Client: The target is human bone morphogenetic protein 15: QADGISAEVTASSSKHSGPENNQCSLHPFQISFRQLGWDHWIIAPPFYTPNYCKGTCLRVLRDGLNSPNHAIIQNLINQLVDQSVPRPSCVPYKYVPISVLMIEANGSILYKEYEGMIAESCTCR

The starting minibinder is: SGGVYAEGMSEEDVQKLIALQRSIAAAKLARQDEIAAMSEEEKEEAMEELAEEAQERLDAFAEEVGDPDLTELAEPLIKLQHLIFSDVVQ

Co-folded model of the target and the binder:
């Protein structure tokens, strides 16, 4: 095996086990650097797993969403008071970095860590 | 095609996301040797131009797909691509 540098920059495994009501949650998404057209720069890892947040910020927000009090109130206003006020948005909340091994324009090998590149959890805001 | 895992996304939307990333990457690849040879000031200007082009493509993508969740996925991928490229041409 020619790959002597760790290529184990992996996203967290999906914590999303059976969303039944389309509520705001983290969804797995993995994509090949070759498909993105970045394989001219990146040697390892072969895949990137940013994940994404999707779903409805339901009337009763799940505790795991860690939503700020404002979003909780805005959601209640939308549901119980005035539907012209929109529900909060389902967005990433906690992030983790990735580390990649790549080739500089001059041919040198470069190892870098990039912060904020993988969504680990979602929130309603 | 191969190597994509996108639970809960339509294949059509994933292909649009891939096409967006590839188009932005191609613009950078086409200028890579040129930019790598530039002065620091010229590199900064070129990187800004590329960021503006990428933003225009992201805006068009957002309008085309009409899906804020997908747009929010696309944006960090563009950010990562830009950071990687900036390091590649240093």
């Amino acid at each position: 095996q020619a790959d002597g540098i760790s290529a184990e920059v992996t996203a967290s495994s999906s914590k999303h086990s059976g969303p039944e009501n389309n509520q705001c949650s983290l969804h797995p998404f993995q994509i090949s650097f070759r498909q993105l057209g970045w394989d001219h720069w990146i040697i390892a890892p072969p895949f990137y797993t940013p994940n994404y947040c999707k779903g409805t910020c339901l009337r009763v927000l799940r505790d795991g969403l860690n939503s700020p009090n404002h979003a909780i109130i805005q959601n209640l206003i939308n549901q119980l008071v005035d539907q012209s006020v929109p529900r909060p948005s389902c967005v990433p909340y906690k992030y983790v970095p990735i580390s990649v091994l790549m080739i500089e324009a001059n041919g040198s090998i470069l190892y870098k860590e990039y912060e904020g590149m993988i969504a680990e959890s979602c929130t309603c805001r | 095609s191969g190597g994509v895992y996108a639970e809960g996304m339509s294949e059509e939307d994933v292909q649009k996301l891939i096409a967006l990333q590839r188009s932005i990457a191609a613009a950078k690849l086409a200028r890579q040797d040129e930019i790598a040879a530039m002065s620091e000031e010229e590199k900064e200007e070129a990187m800004e131009e590329l960021a503006e082009e990428a933003q225009e493509r992201l805006d068009a993508f957002a309008e085309e797909v009409g899906d804020p969740d997908l747009t929010e996925l696309a944006e960090p991928l563009i950010k990562l691509q830009h950071l990687i490229f900036s390091d590649v041409v240093q």

Consultant: Every structure and outcome here is computed, not measured.

Client: The binder's Gln21, in helix 1, rests against target Leu36. Would Gln21 to Met tighten or loosen the grip?

Consultant: Loosen it greatly, the prediction says. No reliable bound arrangement emerges, so contacts cannot explain why methionine fares badly in this sequence.

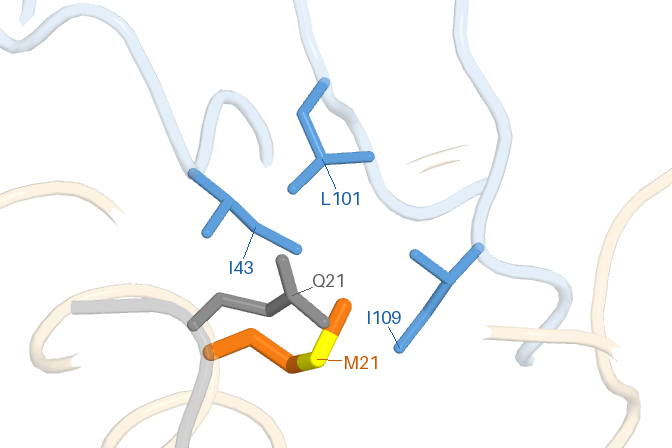
Gln21 to Met, old binder overlaid on the new pose, with the old side chain gray, the new orange, and target Ile43, Leu101 and Ile109 blue. Dashes in these pictures mark polar contacts in a single prediction; the text goes by what most predictions agree on, which may be fewer bonds.

Client: Next come Ser1 to Thr, Met9 to Phe, Asp69 to Lys and Gln81 to Tyr. Ser1 has no steady partner; on the target, Met9 touches Tyr52, Asp69 touches Lys54, and Gln81 touches Trp38 and Trp41. How well does this version bind?

Consultant: Probably far less well, with no dependable pose. Lysine might repel target Lys54, or tyrosine crowd the tryptophans, but this step cannot assign blame.

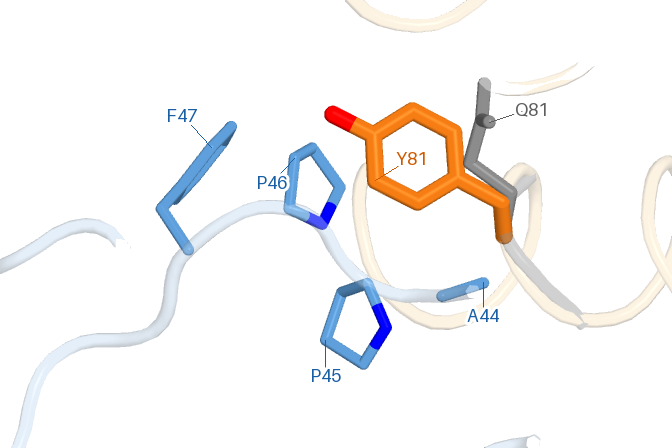
Gln81 to Tyr, old binder overlaid on the new pose, with target Ala44, Pro45, Pro46 and Phe47.

Client: True or false: Gln81 to Trp alone, in helix 3 against those two target tryptophans, would cost binding.

Consultant: True, much of the predicted binding is lost, and the pose is uncertain. The site may lack room for a large aromatic ring.

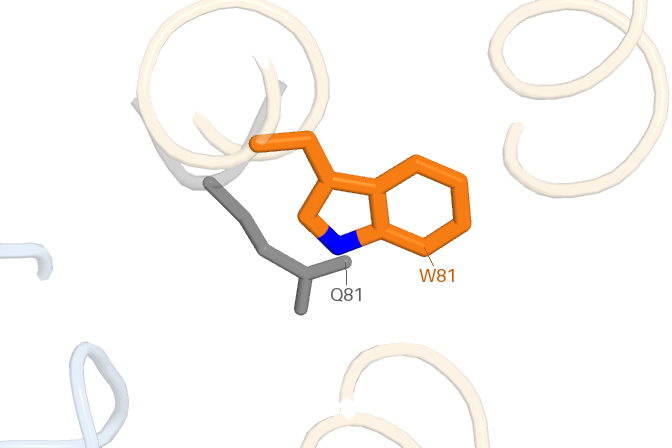
Gln81 to Trp, old binder overlaid on the new pose, with no target residue near enough to draw.

Client: Does Met9 to Phe alone, where the binder's opening loop meets target Tyr52, make a better binder?

Consultant: Yes, as modelled, and it becomes the incumbent, the design that further mutations build on. Phe9 keeps the Tyr52 contact, though binder Ile18 leaves target Gln35. A rigid ring plausibly fits against tyrosine better than flexible methionine does.

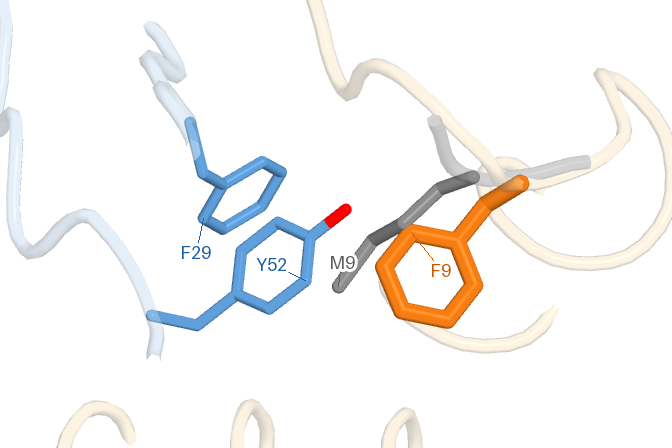
Met9 to Phe, with target Phe29 and Tyr52.

Client: Binder Tyr5 touches target Pro28 and Gln30, Glu7 meets target Pro28 and Tyr52, Phe9 shares that tyrosine, and Gln21 touches target Leu36. What happens to affinity with Tyr5 to Ser, Glu7 to Asp, Phe9 to Trp and Gln21 to Leu?

Consultant: Predicted affinity falls steeply, leaving no trustworthy complex. Four contacting side chains change together, so the cause is unresolved.

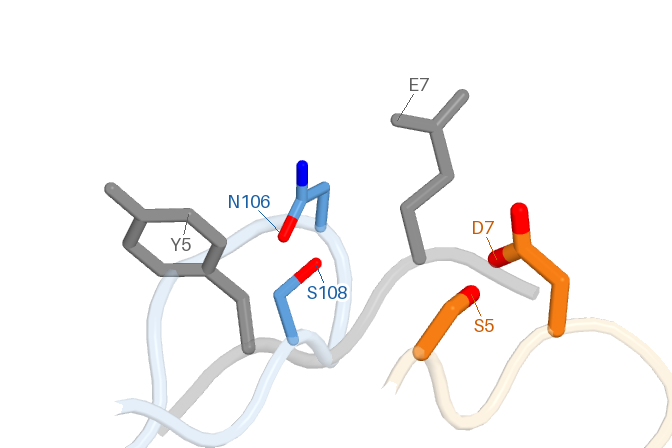
Glu7 to Asp and Tyr5 to Ser, old binder overlaid on the new pose, with target Asn106 and Ser108.

Client: Binder Val4 lies against target Ile31 and Gln35, Gln81 against both tryptophans, and Phe85 against target Trp41; Val89 has no steady contact. Would Val4 to His, Gln81 to Trp, Phe85 to Ile and Val89 to Tyr tighten or loosen the grip?

Consultant: Loosen it sharply in the prediction, which cannot place the binder reliably. Gln81 to Trp is damaging alone and may be enough to explain this.

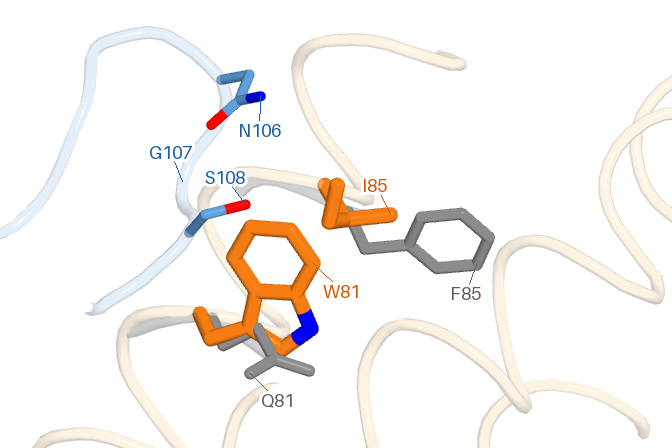
Gln81 to Trp and Phe85 to Ile, old binder overlaid on the new pose, with target Asn106, Gly107 and Ser108.

Client: Besides touching target Pro28 and Gln30, Tyr5 pairs its backbone with that glutamine's. After Tyr5 to Ser alone, how well does the binder bind?

Consultant: Probably about as well as before, so the incumbent stays. The ring's packing disappears but the backbone hydrogen bond survives. New bonds from binder Gly3 and Val4 to target Ile31 and Gln35 may compensate.

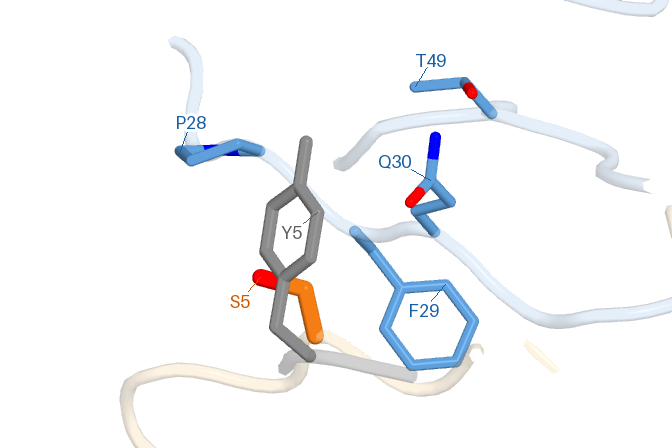
Tyr5 to Ser, with target Pro28, Phe29, Gln30 and Thr49.

Client: Gly2, in the same loop, only grazes target Ser32, Gln35 and Phe47. True or false: Gly2 to Asn would cost binding.

Consultant: False; it gains predicted binding, and Asn2 joins Phe9 in the incumbent. Asn2 merely brushes target Gln35 and Phe47, while binder Ile18 returns to Gln35. These contacts explain little; perhaps replacing glycine steadies the loop.

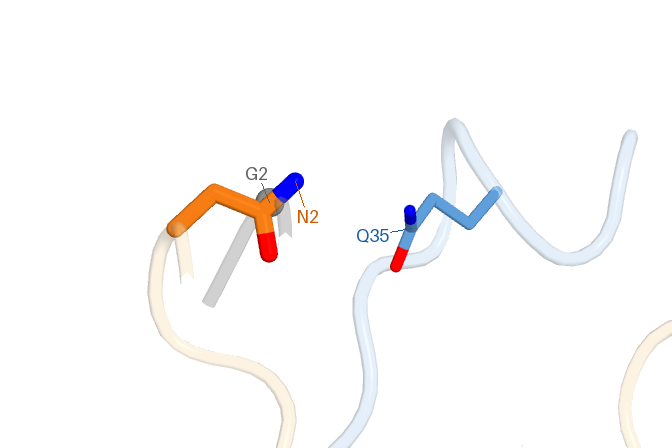
Gly2 to Asn, with target Gln35.

Client: Do Gln21 to Met, Ser23 to Glu, Arg57 to Lys and Leu73 to Ile make a better binder? Gln21 touches target Leu36, Leu73 touches target Phe29 and Tyr52, and the others lack steady contacts.

Consultant: No, a far worse one is predicted, without a credible pose. That resembles Gln21 to Met alone, although the other mutations may contribute.

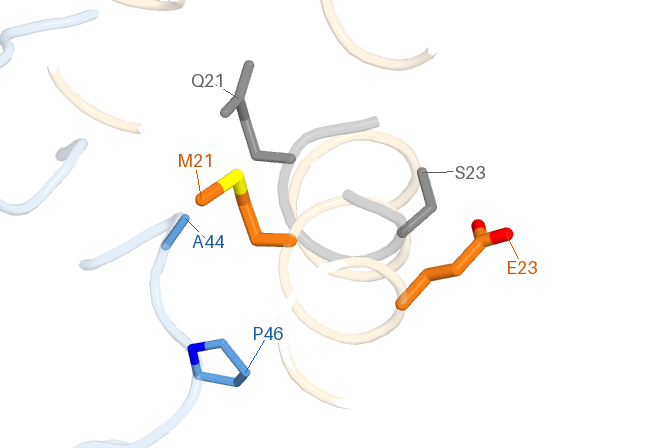
Gln21 to Met and Ser23 to Glu, old binder overlaid on the new pose, with target Ala44 and Pro46.

Client: Binder Arg22 hydrogen-bonds to the backbone of target Arg34 and Gln35 and lies along Gln35 and Leu36. Gln21, Pro76 and Phe85 touch target Leu36, Pro50 and Trp41, respectively. What happens to affinity with Gln21 to Met, Arg22 to Ser, Pro76 to Phe and Phe85 to Val?

Consultant: Computed affinity falls. Met21 reaches target Leu36 and Trp38, Phe76 reaches target Tyr95 and Met117, and Val85 still touches Trp41. Ser22 keeps only the bond to Gln35. Shrinking positions 22 and 85 may be the cost, but neither is isolated.

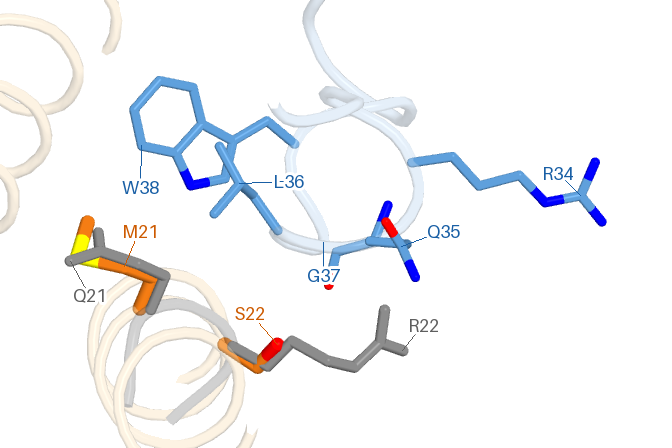
Arg22 to Ser and Gln21 to Met, with target Arg34, Gln35, Leu36 and Trp38.

Client: Would Pro76 to Phe alone, where helix 3 touches target Pro50, tighten or loosen the grip?

Consultant: Neither, by prediction, and the incumbent stays. Phe76 trades target Pro50 for Tyr95, while the binder's opening loop loses contacts with target Gln30 and Ser32. Gains and losses may cancel.

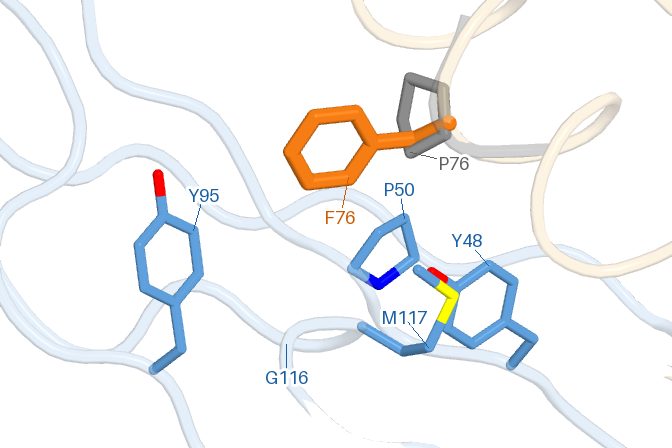
Pro76 to Phe, with target Tyr48, Pro50, Tyr95 and Met117.

Client: Leu73, also in helix 3, sits against target Phe29 and Tyr52. After Leu73 to Ile alone, how well does the binder bind?

Consultant: Probably less well. Ile73 touches both rings, but binder Glu7 loses its backbone bond to target Pro28. In this sequence, branching nearer the backbone may shift the packing enough to disturb the binder's loop.

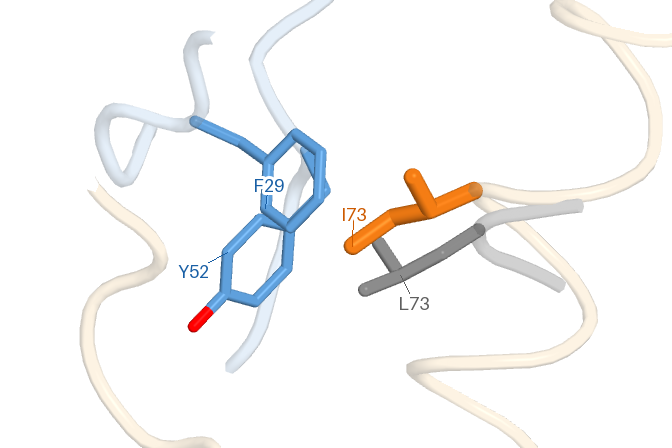
Leu73 to Ile, with target Phe29 and Tyr52.

Client: Ala6 in that loop nestles against target Phe29. True or false: Ala6 to Leu would cost binding.

Consultant: True, modelled binding drops. Leu6 touches target Phe29 and Tyr52, but the loop forms new backbone bonds to target Glu8 and Thr10 and loses the one to Pro28. Binder Leu17 also leaves Phe29. The extra bulk seems to push the loop into another alignment.

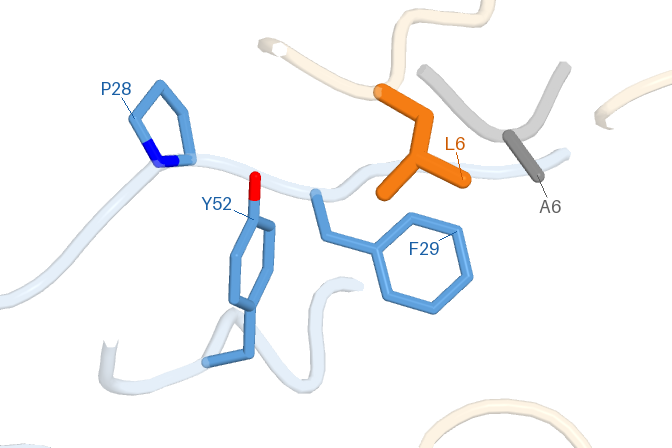
Ala6 to Leu, with target Pro28, Phe29 and Tyr52.

Client: Leu83 in helix 3 leans on target Tyr114. Does Leu83 to Ala make a better binder?

Consultant: No, a worse one is expected. Ala83 still touches Tyr114, but a lone methyl group probably covers less of this ring on the target's strand.

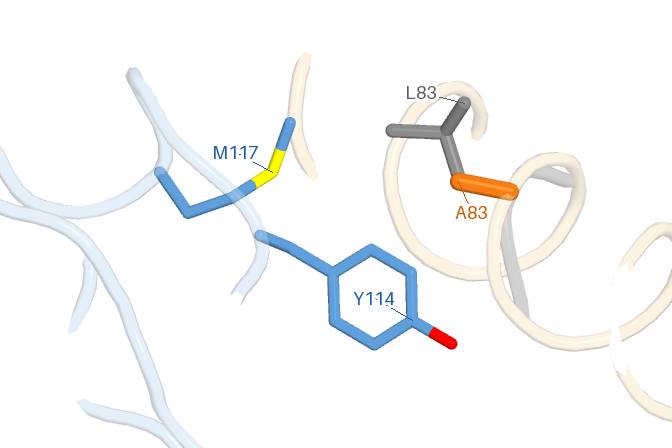
Leu83 to Ala, with target Tyr114 and Met117.

Client: On the target, Leu36 meets binder Gln21, Trp41 meets Lys28, Phe29 and Tyr52 meet Leu73, and Pro50 meets Pro76. What happens to affinity with Gln21 to Met, Lys28 to Pro, Leu73 to Ile and Pro76 to Phe?

Consultant: Predicted affinity rises, and all four enter the incumbent. Met21 spans target Leu36 and Trp38, the binder's new Pro28 rests on target Trp41, Ile73 keeps both rings, and Phe76 reaches target Tyr95 and Met117. Together they may form a better-fitting nonpolar surface. Singly, in earlier steps, Met21 is far worse, Ile73 worse and Phe76 neutral. The proline never appears alone, so the credit belongs to the combination.

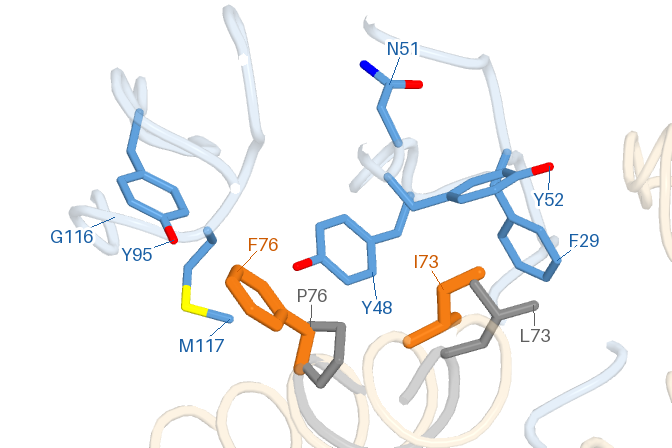
Leu73 to Ile and Pro76 to Phe, with target Phe29, Tyr52, Tyr95 and Met117.

Client: Binder Tyr5 now touches target Pro28 and pairs with the backbone of target Gln30. Would Tyr5 to His tighten or loosen the grip?

Consultant: Loosen it, as computed. His5 keeps the backbone bond and adds packing and a hydrogen bond to Gln30, but leaves the target's proline. Serine loses that contact without penalty in an earlier incumbent, so the contacts offer no clear explanation.

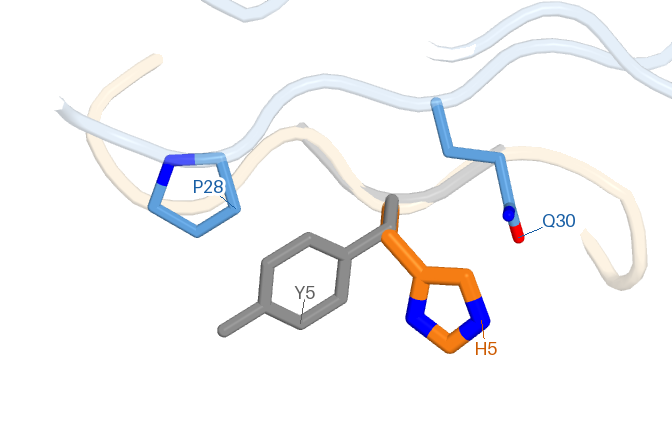
Tyr5 to His, with target Pro28 and Gln30.

Client: Binder Gly3 pairs backbones with target Ser32, Ala6 touches target Phe29, Asp69 touches target Tyr52 and salt-bridges to Lys54, and Leu83 touches target Tyr114. After Gly3 to Ser, Ala6 to Ser, Asp69 to Ala and Leu83 to Gln, how well does it bind?

Consultant: Probably about as well, so none is kept. Ser3 adds hydrogen bonds to target Ser32 and Gln35, perhaps offsetting the lost salt bridge. Ser6, Ala69 and Gln83 retain their aromatic partners.

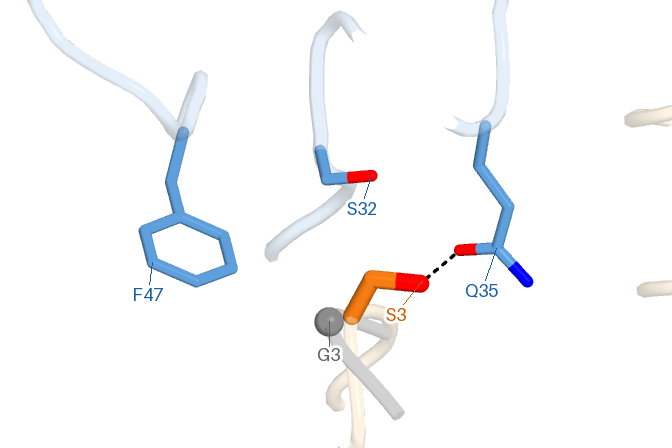
Gly3 to Ser, with target Ser32, Gln35 and Phe47.

Client: Gln81 still lies against target Trp38 and Trp41. True or false: Gln81 to Leu would cost binding.

Consultant: False; predicted binding is retained, and the incumbent stays. Leu81 touches both rings. Given the loss with tryptophan, size seems to matter more than polarity here.

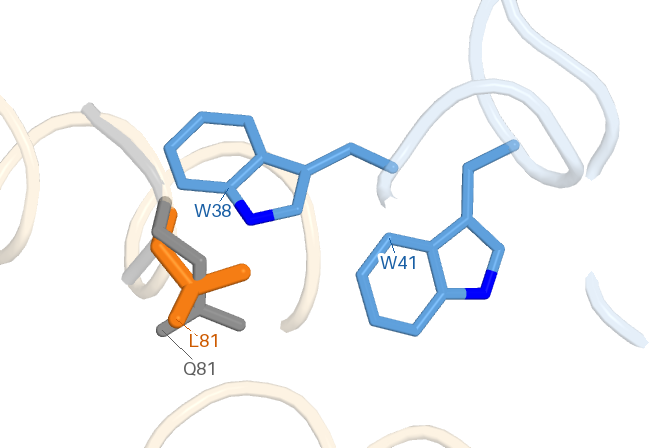
Gln81 to Leu, with target Trp38 and Trp41.

Client: Which design is best overall?

Consultant: The incumbent carrying Gly2 to Asn, Met9 to Phe, Gln21 to Met, Lys28 to Pro, Leu73 to Ile and Pro76 to Phe. It is predicted to bind far better than the start, with a confidently modelled interface: SNGVYAEGFSEEDVQKLIALMRSIAAAPLARQDEIAAMSEEEKEEAMEELAEEAQERLDAFAEEVGDPDLTEIAEFLIKLQHLIFSDVVQ

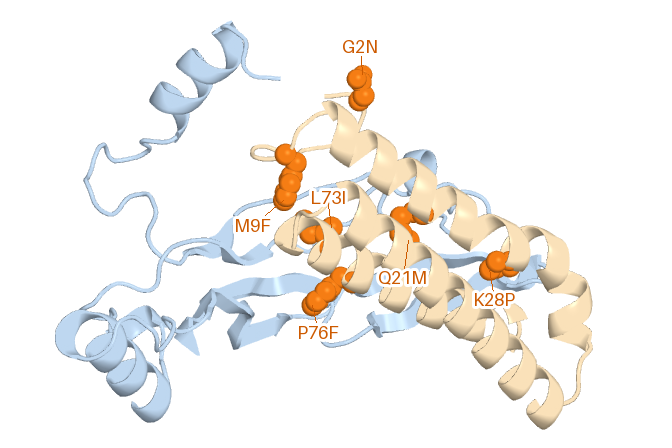
The whole final complex, target pale blue and binder pale orange, with side chains that differ from the start as orange spheres.

Client: What does this target want from a binder?

Consultant: The predictions favor nonpolar cover for its aromatic residues. Binder Ala6, Phe9, Leu17 and Ile73 gather at the target's Phe29 and Tyr52 patch. Binder Met21, Pro28, Leu77, Leu80, Ile84, Phe85 and Val88 surround the target's Trp38 and Trp41, while Phe76 and Leu83 cover target Tyr95 and Tyr114.

Polar contacts border that surface. The binder's backbone at positions 3, 5 and 88 pairs with target Ser32, Gln30 and Ala105, Arg22 bonds to the target's backbone, and Asp69 and Asp87 form salt bridges with target Lys54 and Lys112. Many of these positions are never mutated alone, so their importance is inferred from the structure.

The predictions also favor a small residue at binder position 6, phenylalanine at 9, a medium side chain such as glutamine or leucine at 81, and more than alanine at 83. They disfavor histidine at 5, leucine at 6 and tryptophan at 81. Met21 and Ile73 are favored only together with binder Pro28 and Phe76, so avoid adopting either alone.